# Reading an interface through substitutions: a minibinder for PEA-15

Our target is the astrocytic phosphoprotein PEA-15.

Target sequence: MSEYSSMLSDLSENITNEDLEQLKSACKEDIPEDQSNSITCSRDWFSYLENNDKLAQDDLSYIEHIFEISRRPDLLTRVIEYRTTVLKISEDDEIDTKLTRIPSAKKYKGTNEYSLCVPLLK

Starting minibinder: MSLEEYRRILAELYEEYRRAARRYRRRGGEANEEALRRIWREVLDVAREMDAEGQLSEQDRRNVRFVEKELENSEKISEVDIVLIRYLILQLAQ

Modelled complex:
């Protein structure tokens, strides 16, 4: 089993059906409702993301964002462990250029990929 | 303290965090690591004050404890730890 497949398997073991519904809700803007109904397990969700260019073994930023906004730092931790130990990619490269979340950058009024430098203004 | 005031404090901590994390990622070393740990302790203090004032959800309280435990178990601040500190700052500031 590849290290990427192992990482996805580990994530899947920690995503319940209730968790999956929360994750799908976080992705709602990126998944048409009719296709969302076909996603009934975490493996369906990962496959959908892979088929739609939102997930690849060298592109994990989308699921990192989804796990952050879904308040699942435990799942986030596993992805970062894979990214840093297998791919040798630090967050610094993504933070400086893609600080805001790509699929949903609405944490603060007016936030986008660059506004997390000042996202805490309210 | 109001949520708006906490958000202002967290914004300042985030800017300090960004600089400290960059220095630690690039250079390592005990001094840079301690700077990050000091920022983490300030973030944790803010979280505990917010919790005492009833401003944290049950899930946020649980996630604060998760991050705290991960940092306590780290002999050396890892990339996971750096990202978890950022996660908590941003989540508390929402």
């Amino acid at each position: 089993m590849s290290e990427y497949s192992s990482m996805l398997s580990d994530l899947s073991e920690n995503i319940t059906n209730e968790d999956l519904e929360q994750l799908k809700s976080a992705c709602k803007e990126d998944i048409p409702e009719d296709q969302s109904n076909s996603i009934t397990c975490s493996r369906d969700w990962f496959s959908y993301l892979e088929n739609n260019d939102k997930l690849a073994q060298d592109d994990l930023s989308y699921i990192e964002h989804i796990f952050e906004i879904s308040r699942r730092p435990d799942l986030l931790t596993r992805v970062i462990e894979y990214r840093t130990t297998v791919l040798k990619i630090s967050e610094d490269d993504e933070i400086d250029t893609k600080l805001t979340r790509i699929p949903s950058a609405k944490k603060y009024k007016g936030t986008n990929e660059y506004s997390l430098c000042v996202p805490l203004l309210k | 303290m109001s949520l708006e005031e906490y958000r202002r404090i967290l914004a300042e901590l985030y800017e300090e965090y960004r600089r400290a994390a960059r220095r630690y990622r690039r250079r390592g070393g005990e001094a840079n690591e301690e700077a990050l740990r000091r920022i983490w302790r300030e973030v944790l203090d803010v979280a505990r004050e917010m919790d005492a004032e009833g401003q944290l959800s049950e899930q946020d309280r649980r996630n604060v404890r998760f991050v705290e435990k991960e940092l306590e178990n780290s002999e050396k601040i890892s990339e996971v730890d750096i990202v978890l500190i950022r996660y908590l700052i941003l989540q508390l500031a929402q």

Every structure and every verdict on binding here comes from prediction, and none from measurement.

## 1. Candidate p.Leu84Ala

We begin in the binder's fourth helix with p.Leu84Ala. In the starting design, our template, this leucine rests against the target's Pro73.

The result is a large predicted loss, and the model cannot place the binder with confidence. Alanine probably leaves too little side chain to cover the proline ring. We keep the template unless a candidate beats it.

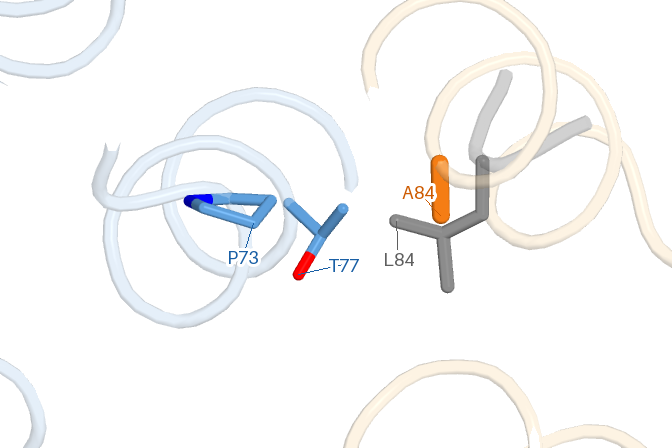
Here is p.Leu84Ala beside target Pro73 and Thr77, with the old side chain gray, the new one orange and target residues blue. Dashes in these pictures mark polar contacts in a single prediction; only those that persist from model to model count as bonds in the text.

## 2. Candidate p.Leu84Gln, p.Tyr87Trp

Now pair p.Leu84Gln with p.Tyr87Trp. Both original residues touch target Pro73, and the tyrosine also lies against target Glu68 and Arg71.

This candidate is predicted to bind far worse, with no reliable arrangement to inspect. A polar amide may suit the proline poorly, or tryptophan may be too bulky; we cannot separate the two.

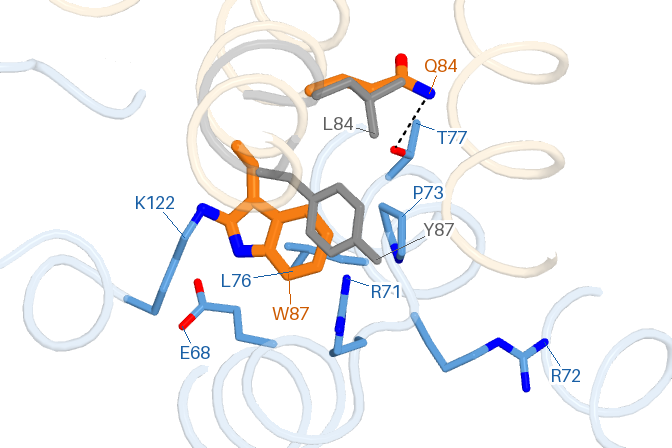
We see p.Leu84Gln and p.Tyr87Trp among target residues including Glu68, Arg71 and Pro73.

## 3. Candidate p.Arg86Glu, p.Tyr87Phe

With p.Arg86Glu we reverse a charge that forms salt bridges to target Glu68 and Glu91. Alongside it, p.Tyr87Phe removes the hydroxyl from the ring touching target Glu68, Arg71 and Pro73.

Predicted binding is sharply reduced. Phenylalanine keeps the ring's contacts, but the new glutamate finds no stable partner. The binder shifts, and its Asn63 loses a hydrogen bond to the backbone of target Arg71. Placing an acid opposite acids is the likelier problem.

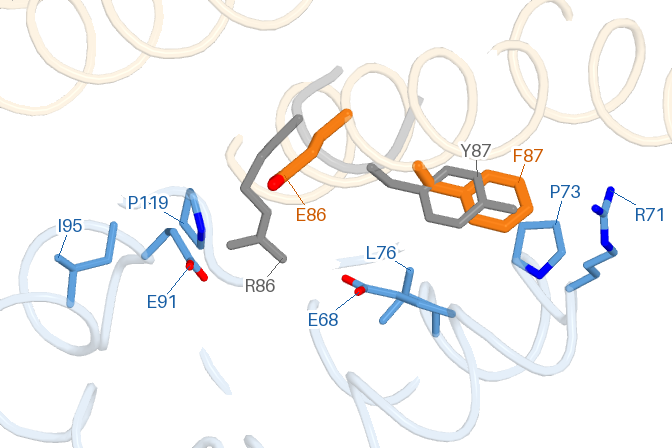
Target Glu68, Arg71, Pro73 and Glu91 appear with p.Arg86Glu and p.Tyr87Phe.

## 4. Candidate p.Val80His

Next comes p.Val80His, at a fourth-helix valine nestled against target Thr77, Ile80 and Glu81.

Predicted affinity is much lower. Histidine still meets the threonine and isoleucine but loses the glutamate, and in the shifted complex binder Gln91 no longer hydrogen-bonds to target Arg71. The larger, more polar ring seems a poor fit against this target helix.

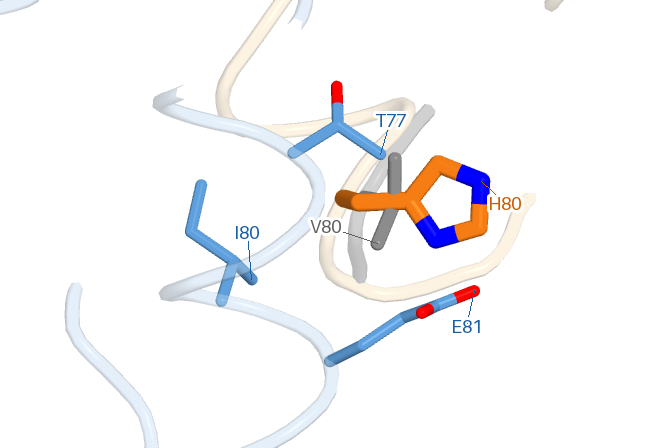
This view shows p.Val80His with target Thr77, Ile80 and Glu81.

## 5. Candidate p.Leu10Phe, p.Leu84Lys

Here p.Leu10Phe changes a first-helix residue with no lasting target contact, while p.Leu84Lys replaces the leucine on target Pro73.

By the model, this candidate is far less likely to bind, and its placement is uncertain. The phenylalanine could contribute, but alanine, glutamine and lysine at binder position 84 all accompany large losses, suggesting a need for leucine's nonpolar bulk.

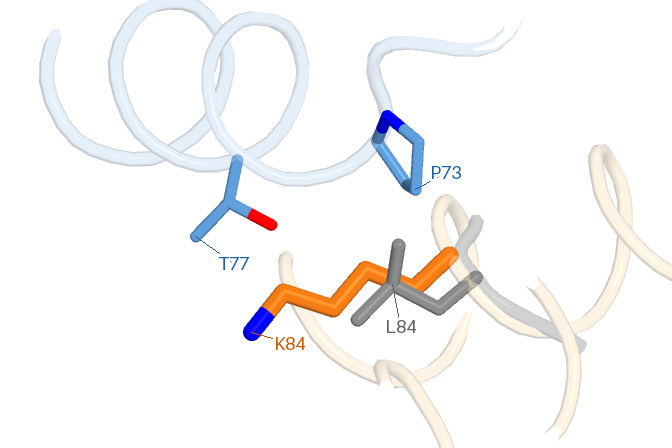
The variant is laid onto the earlier pose to show p.Leu84Lys near target Pro73 and Thr77.

## 6. Candidate p.Ile77Leu, p.Tyr87Phe

Consider p.Ile77Leu, at a binder loop residue with no consistent target contact, together with p.Tyr87Phe, at the ring against target Glu68, Arg71 and Pro73.

We get a predicted gain, and both substitutions enter the template. The binder repositions, with phenylalanine keeping the same partners and leucine acquiring none, so the contacts do not explain the gain. Still, phenylalanine is tolerated here, which points to the charge reversal as the trouble in candidate 3.

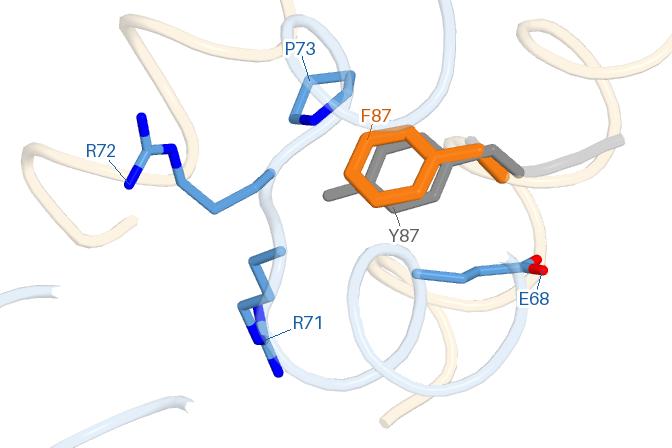
Here p.Tyr87Phe is drawn with target Glu68, Arg71, Arg72 and Pro73.

## 7. Candidate p.Phe66Tyr, p.Glu75Ser

In the binder's third helix, p.Phe66Tyr adds a hydroxyl to a ring lying against target Pro73 and Asp74. Its companion, p.Glu75Ser, changes a loop residue with no regular target partner.

Predicted binding is essentially unchanged, so the template stays. The binder moves, and tyrosine keeps the packing while adding a hydrogen bond to target Thr77. That bond may only repay the cost of taking the hydroxyl out of water.

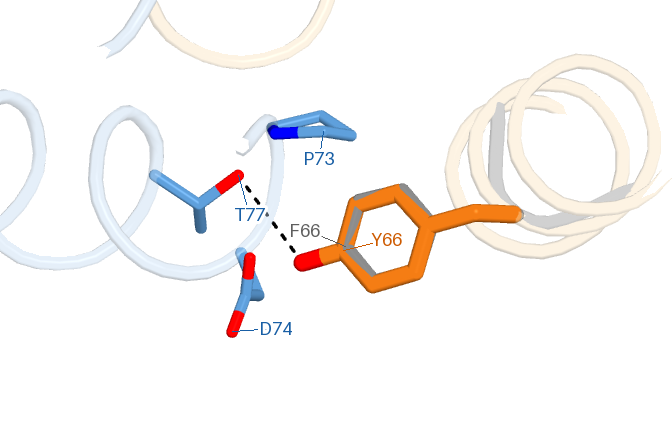
The old binder is laid onto the new pose to show p.Phe66Tyr with target Pro73, Asp74 and Thr77.

## 8. Candidate p.Phe66Met, p.Arg86Ile

What about p.Phe66Met with p.Arg86Ile? The first replaces the ring on target Pro73 and Asp74, and the second replaces the arginine bridging target Glu68 and Glu91.

The predicted loss is large, and no dependable complex emerges. Losing the salt bridges would fit candidate 3, although losing the flat aromatic surface may matter too.

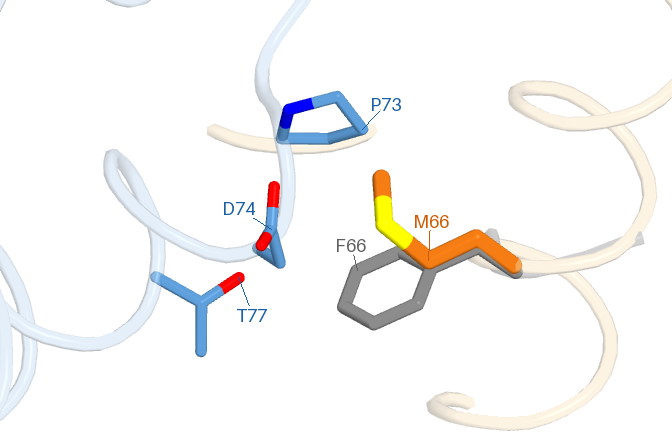
With the variant laid onto the earlier pose, p.Phe66Met appears beside target Pro73, Asp74 and Thr77.

## 9. Candidate p.Asp60Tyr, p.Glu79Leu, p.Phe87Ile, p.Gln91His

Around target Arg71, p.Asp60Tyr replaces a salt-bridge partner and p.Gln91His a hydrogen-bond partner. Meanwhile, p.Phe87Ile removes the ring on target Glu68, Arg71 and Pro73. We also have p.Glu79Leu, at a glutamate that touches target Ile80, Thr84 and Ser90 and hydrogen-bonds to the backbone of target Glu91, close to that residue's negative charge.

This combination is predicted to bind much worse, and the model settles on no convincing placement. Any relief of charge repulsion is presumably outweighed by lost polar bonds or packing, but we cannot single out one substitution.

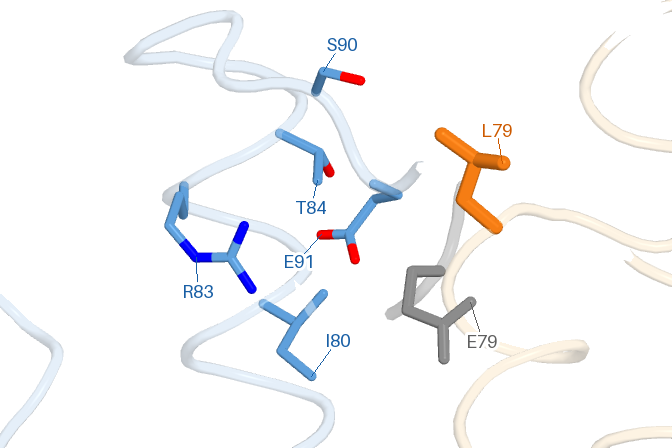
We see p.Glu79Leu with target Ile80, Arg83, Thr84, Ser90 and Glu91.

## 10. Candidate p.Phe66Leu, p.Glu79Ala, p.Val80Ile, p.Gln94His

Now p.Glu79Ala trims that same glutamate, and p.Phe66Leu replaces the ring on target Pro73 and Asp74. With them, p.Val80Ile enlarges the valine on target Thr77 and Ile80, and p.Gln94His changes the binder's terminal residue, which hydrogen-bonds to target Arg71.

Predicted affinity is far lower. In the shifted complex, the new leucine retains only target Pro73, and alanine just grazes target Thr84. Isoleucine adds target Glu81, histidine moves to target Cys117, and binder Leu84 slides from target Pro73 to Thr77. The new contacts apparently cannot replace those surrendered.

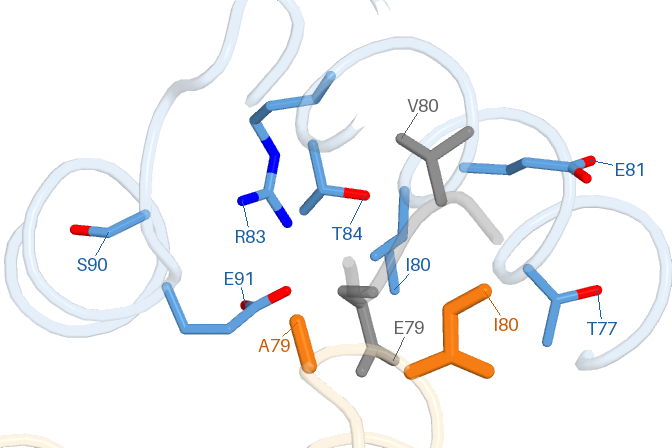
Both p.Glu79Ala and p.Val80Ile are shown, with target residues including Thr77, Ile80, Glu81 and Thr84.

## 11. Candidate p.Tyr17Trp

We turn to the binder's first helix for p.Tyr17Trp. This tyrosine makes no sustained contact with the target.

Predicted binding is improved, and tryptophan joins the template. It has no stable target contact either, but the binder settles differently. Its Arg25 now touches target Ser90 and forms a salt bridge with target Asp92, its Glu79 reaches target Arg83, and its Gln91 eases off target Arg71. The effect looks indirect, perhaps arising from how the binder's helices fit together.

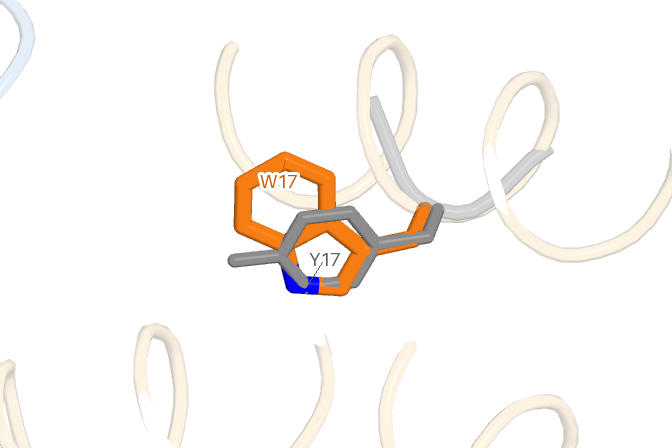
The old binder is laid onto the new pose to show p.Tyr17Trp, with no target residue near enough to draw.

## 12. Candidate p.Phe66Tyr, p.Gln94Asn

Here p.Phe66Tyr revisits the ring on target Pro73 and Asp74, while p.Gln94Asn shortens the terminal residue that hydrogen-bonds to target Arg71.

Predicted affinity is about the same, and we carry neither forward. The binder shifts, tyrosine again adds a hydrogen bond to target Thr77, and binder Asn94 and Gln91 bond to target Arg71 through their backbones. As in candidate 7, competition with water may cancel the benefit.

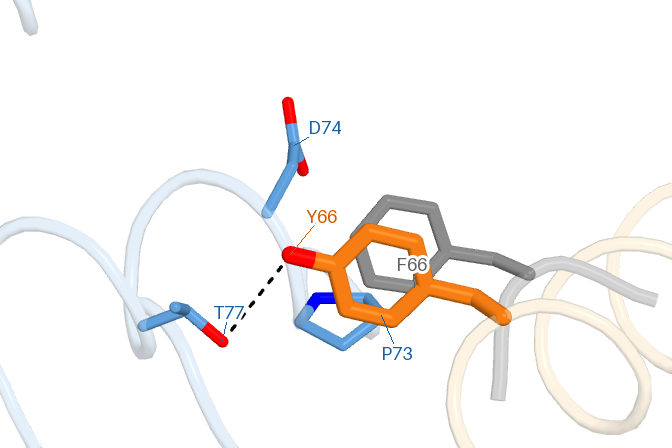
Target Pro73, Asp74 and Thr77 are drawn beside p.Phe66Tyr.

## 13. Candidate p.Tyr14Met, p.Asp60Tyr

The substitution p.Tyr14Met changes a first-helix residue that only brushes target Cys117, Val118 and Pro119. It comes with p.Asp60Tyr, at the third-helix aspartate paired with target Arg71.

The model finds this candidate much less likely to bind. Methionine holds no target contact, while the new tyrosine lies against target Arg71 and hydrogen-bonds to it. The binder shifts and trades several contacts, losing the bond from its Asn63 to that arginine's backbone. A neutral hydroxyl is plausibly a poor replacement for the charge, consistent with candidate 9, though neither case isolates it.

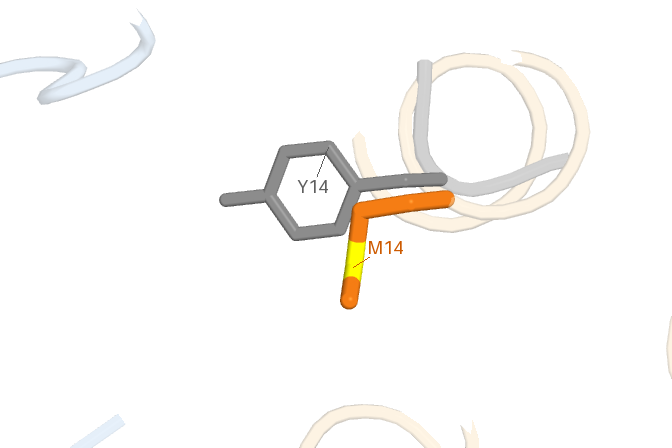
With the old binder laid onto the new pose, p.Tyr14Met has no target residue close enough to draw.

## 14. Candidate p.Val83Ile, p.Phe87Leu

Back in the fourth helix, p.Val83Ile enlarges a valine touching target Leu76 and Ile80, and p.Phe87Leu replaces the ring against target Glu68, Arg71 and Pro73.

We see a large predicted loss and no trustworthy complex. Both substitutions stay nonpolar, so shape is the likely issue: isoleucine may crowd its site, or leucine may fail to fill the ring's place.

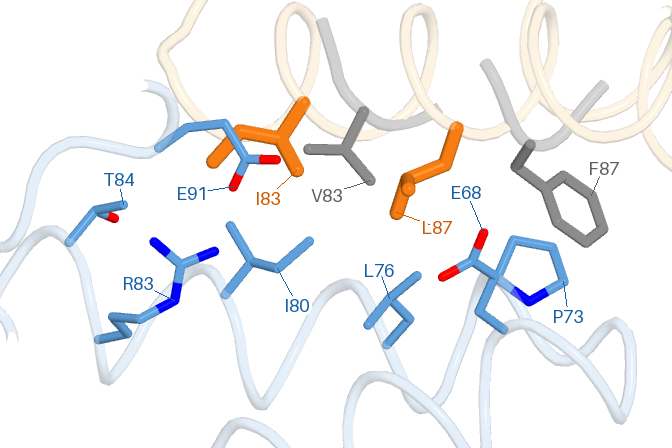
This view shows p.Val83Ile and p.Phe87Leu with target residues including Glu68, Pro73, Leu76 and Ile80.

## 15. Candidate p.Asp60Asn, p.Glu79Lys, p.Leu90Tyr, p.Gln94Glu

At target Arg71, p.Asp60Asn neutralizes the salt-bridge partner and p.Gln94Glu makes a hydrogen-bond partner acidic. Then p.Glu79Lys reverses a charge now paired with target Arg83, and p.Leu90Tyr enlarges a residue that lightly touches target Glu68.

Predicted binding is greatly reduced, leaving no reliable contacts to read. Breaking the salt bridges to the target's arginines is a reasonable explanation, but the individual effects remain unknown.

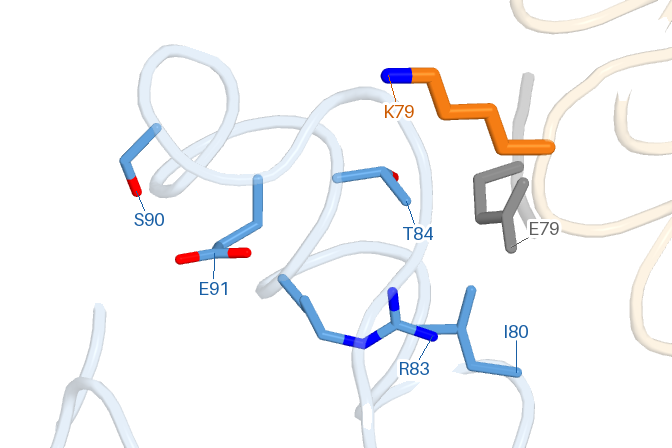
Here p.Glu79Lys appears with target Ile80, Arg83, Thr84, Ser90 and Glu91.

## 16. Candidate p.Gln94Asn

Now take p.Gln94Asn alone, at the terminal glutamine that hydrogen-bonds to target Arg71.

By the model, it is about as likely to bind as the template, which we keep. Asparagine only skims that arginine, binder Gln59 and Gln91 gain hydrogen bonds to it involving backbone atoms, and binder Arg25 leaves target Ser90. These small exchanges may simply balance.

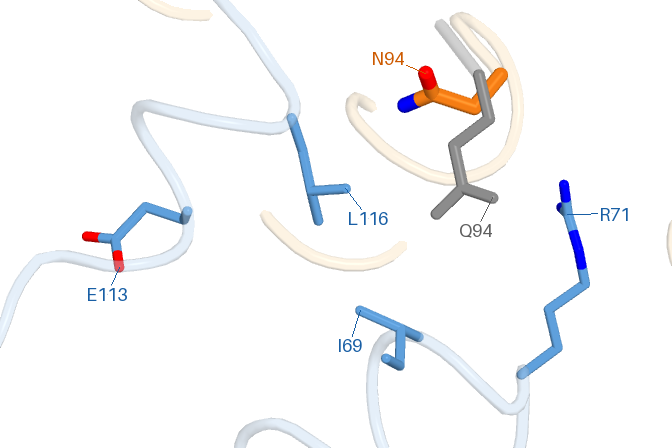
We see p.Gln94Asn with target Ile69, Arg71, Glu113 and Leu116.

## 17. Candidate p.Tyr14His, p.Gln59Arg, p.Gln91Met, p.Gln94Asn

Here p.Tyr14His replaces the tyrosine brushing target Cys117, Val118 and Pro119. The others change glutamines around target Arg71: p.Gln59Arg one that rests against it, p.Gln91Met one that hardly reaches it, and p.Gln94Asn one that hydrogen-bonds to it.

This candidate is predicted to bind better and becomes the template. The binder shifts, and histidine has no lasting target contact. Methionine lies against target Arg71, asparagine hydrogen-bonds to it, and the new arginine touches it despite their like charges. Methionine may help by covering the target side chain's nonpolar stretch, but no substitution can claim the gain alone.

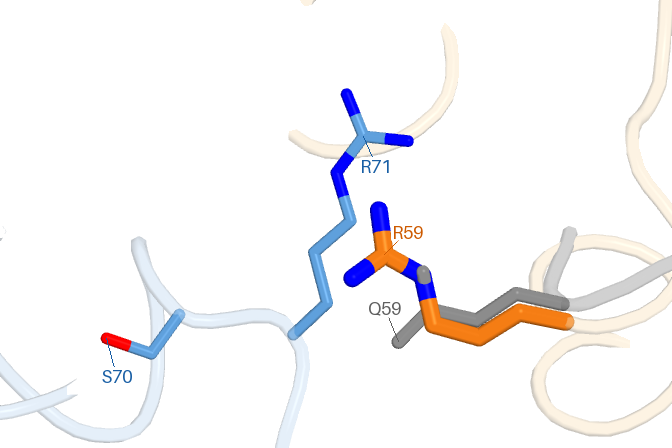
Target Ser70 and Arg71 are drawn with p.Gln59Arg.

## What this target wants from a binder

Candidate 17 is our best design, predicted to bind far better than the start. It carries p.Tyr14His, p.Tyr17Trp, p.Gln59Arg, p.Ile77Leu, p.Tyr87Phe, p.Gln91Met and p.Gln94Asn, and its interface is modelled with confidence.

Final sequence: MSLEEYRRILAELHEEWRRAARRYRRRGGEANEEALRRIWREVLDVAREMDAEGQLSERDRRNVRFVEKELENSEKLSEVDIVLIRFLILMLAN

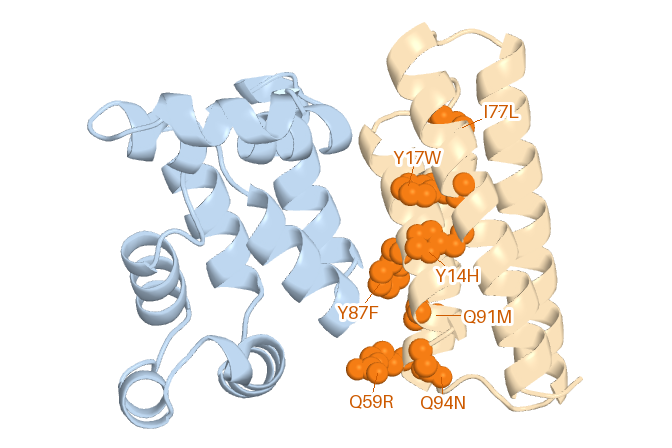
The whole final complex shows the target in pale blue, the binder in pale orange and side chains that differ from the start as orange spheres.

The predictions favor a closely fitted nonpolar center. Binder Phe66, Leu84 and Phe87 gather around target Pro73, with tyrosine also tolerated at binder position 66. The compact binder Val80 and Val83 meet the target helix bearing Leu76, Thr77 and Ile80.

Around that center, they favor complementary charges: binder Asp60 with target Arg71, binder Glu79 with target Arg83, binder Arg86 with target Glu68 and Glu91, and binder Arg25 with target Asp92. Binder Asn63 supplies an amide for the backbone of target Arg71. Binder positions 59, 91 and 94 allow some variety, and tryptophan at 17 appears to help indirectly.

They disfavor a small or polar residue at binder position 84 and histidine at 80. On the less direct evidence of combined substitutions, they also argue against giving up the aromatic rings at 66 and 87 or the charges at 60, 79 and 86.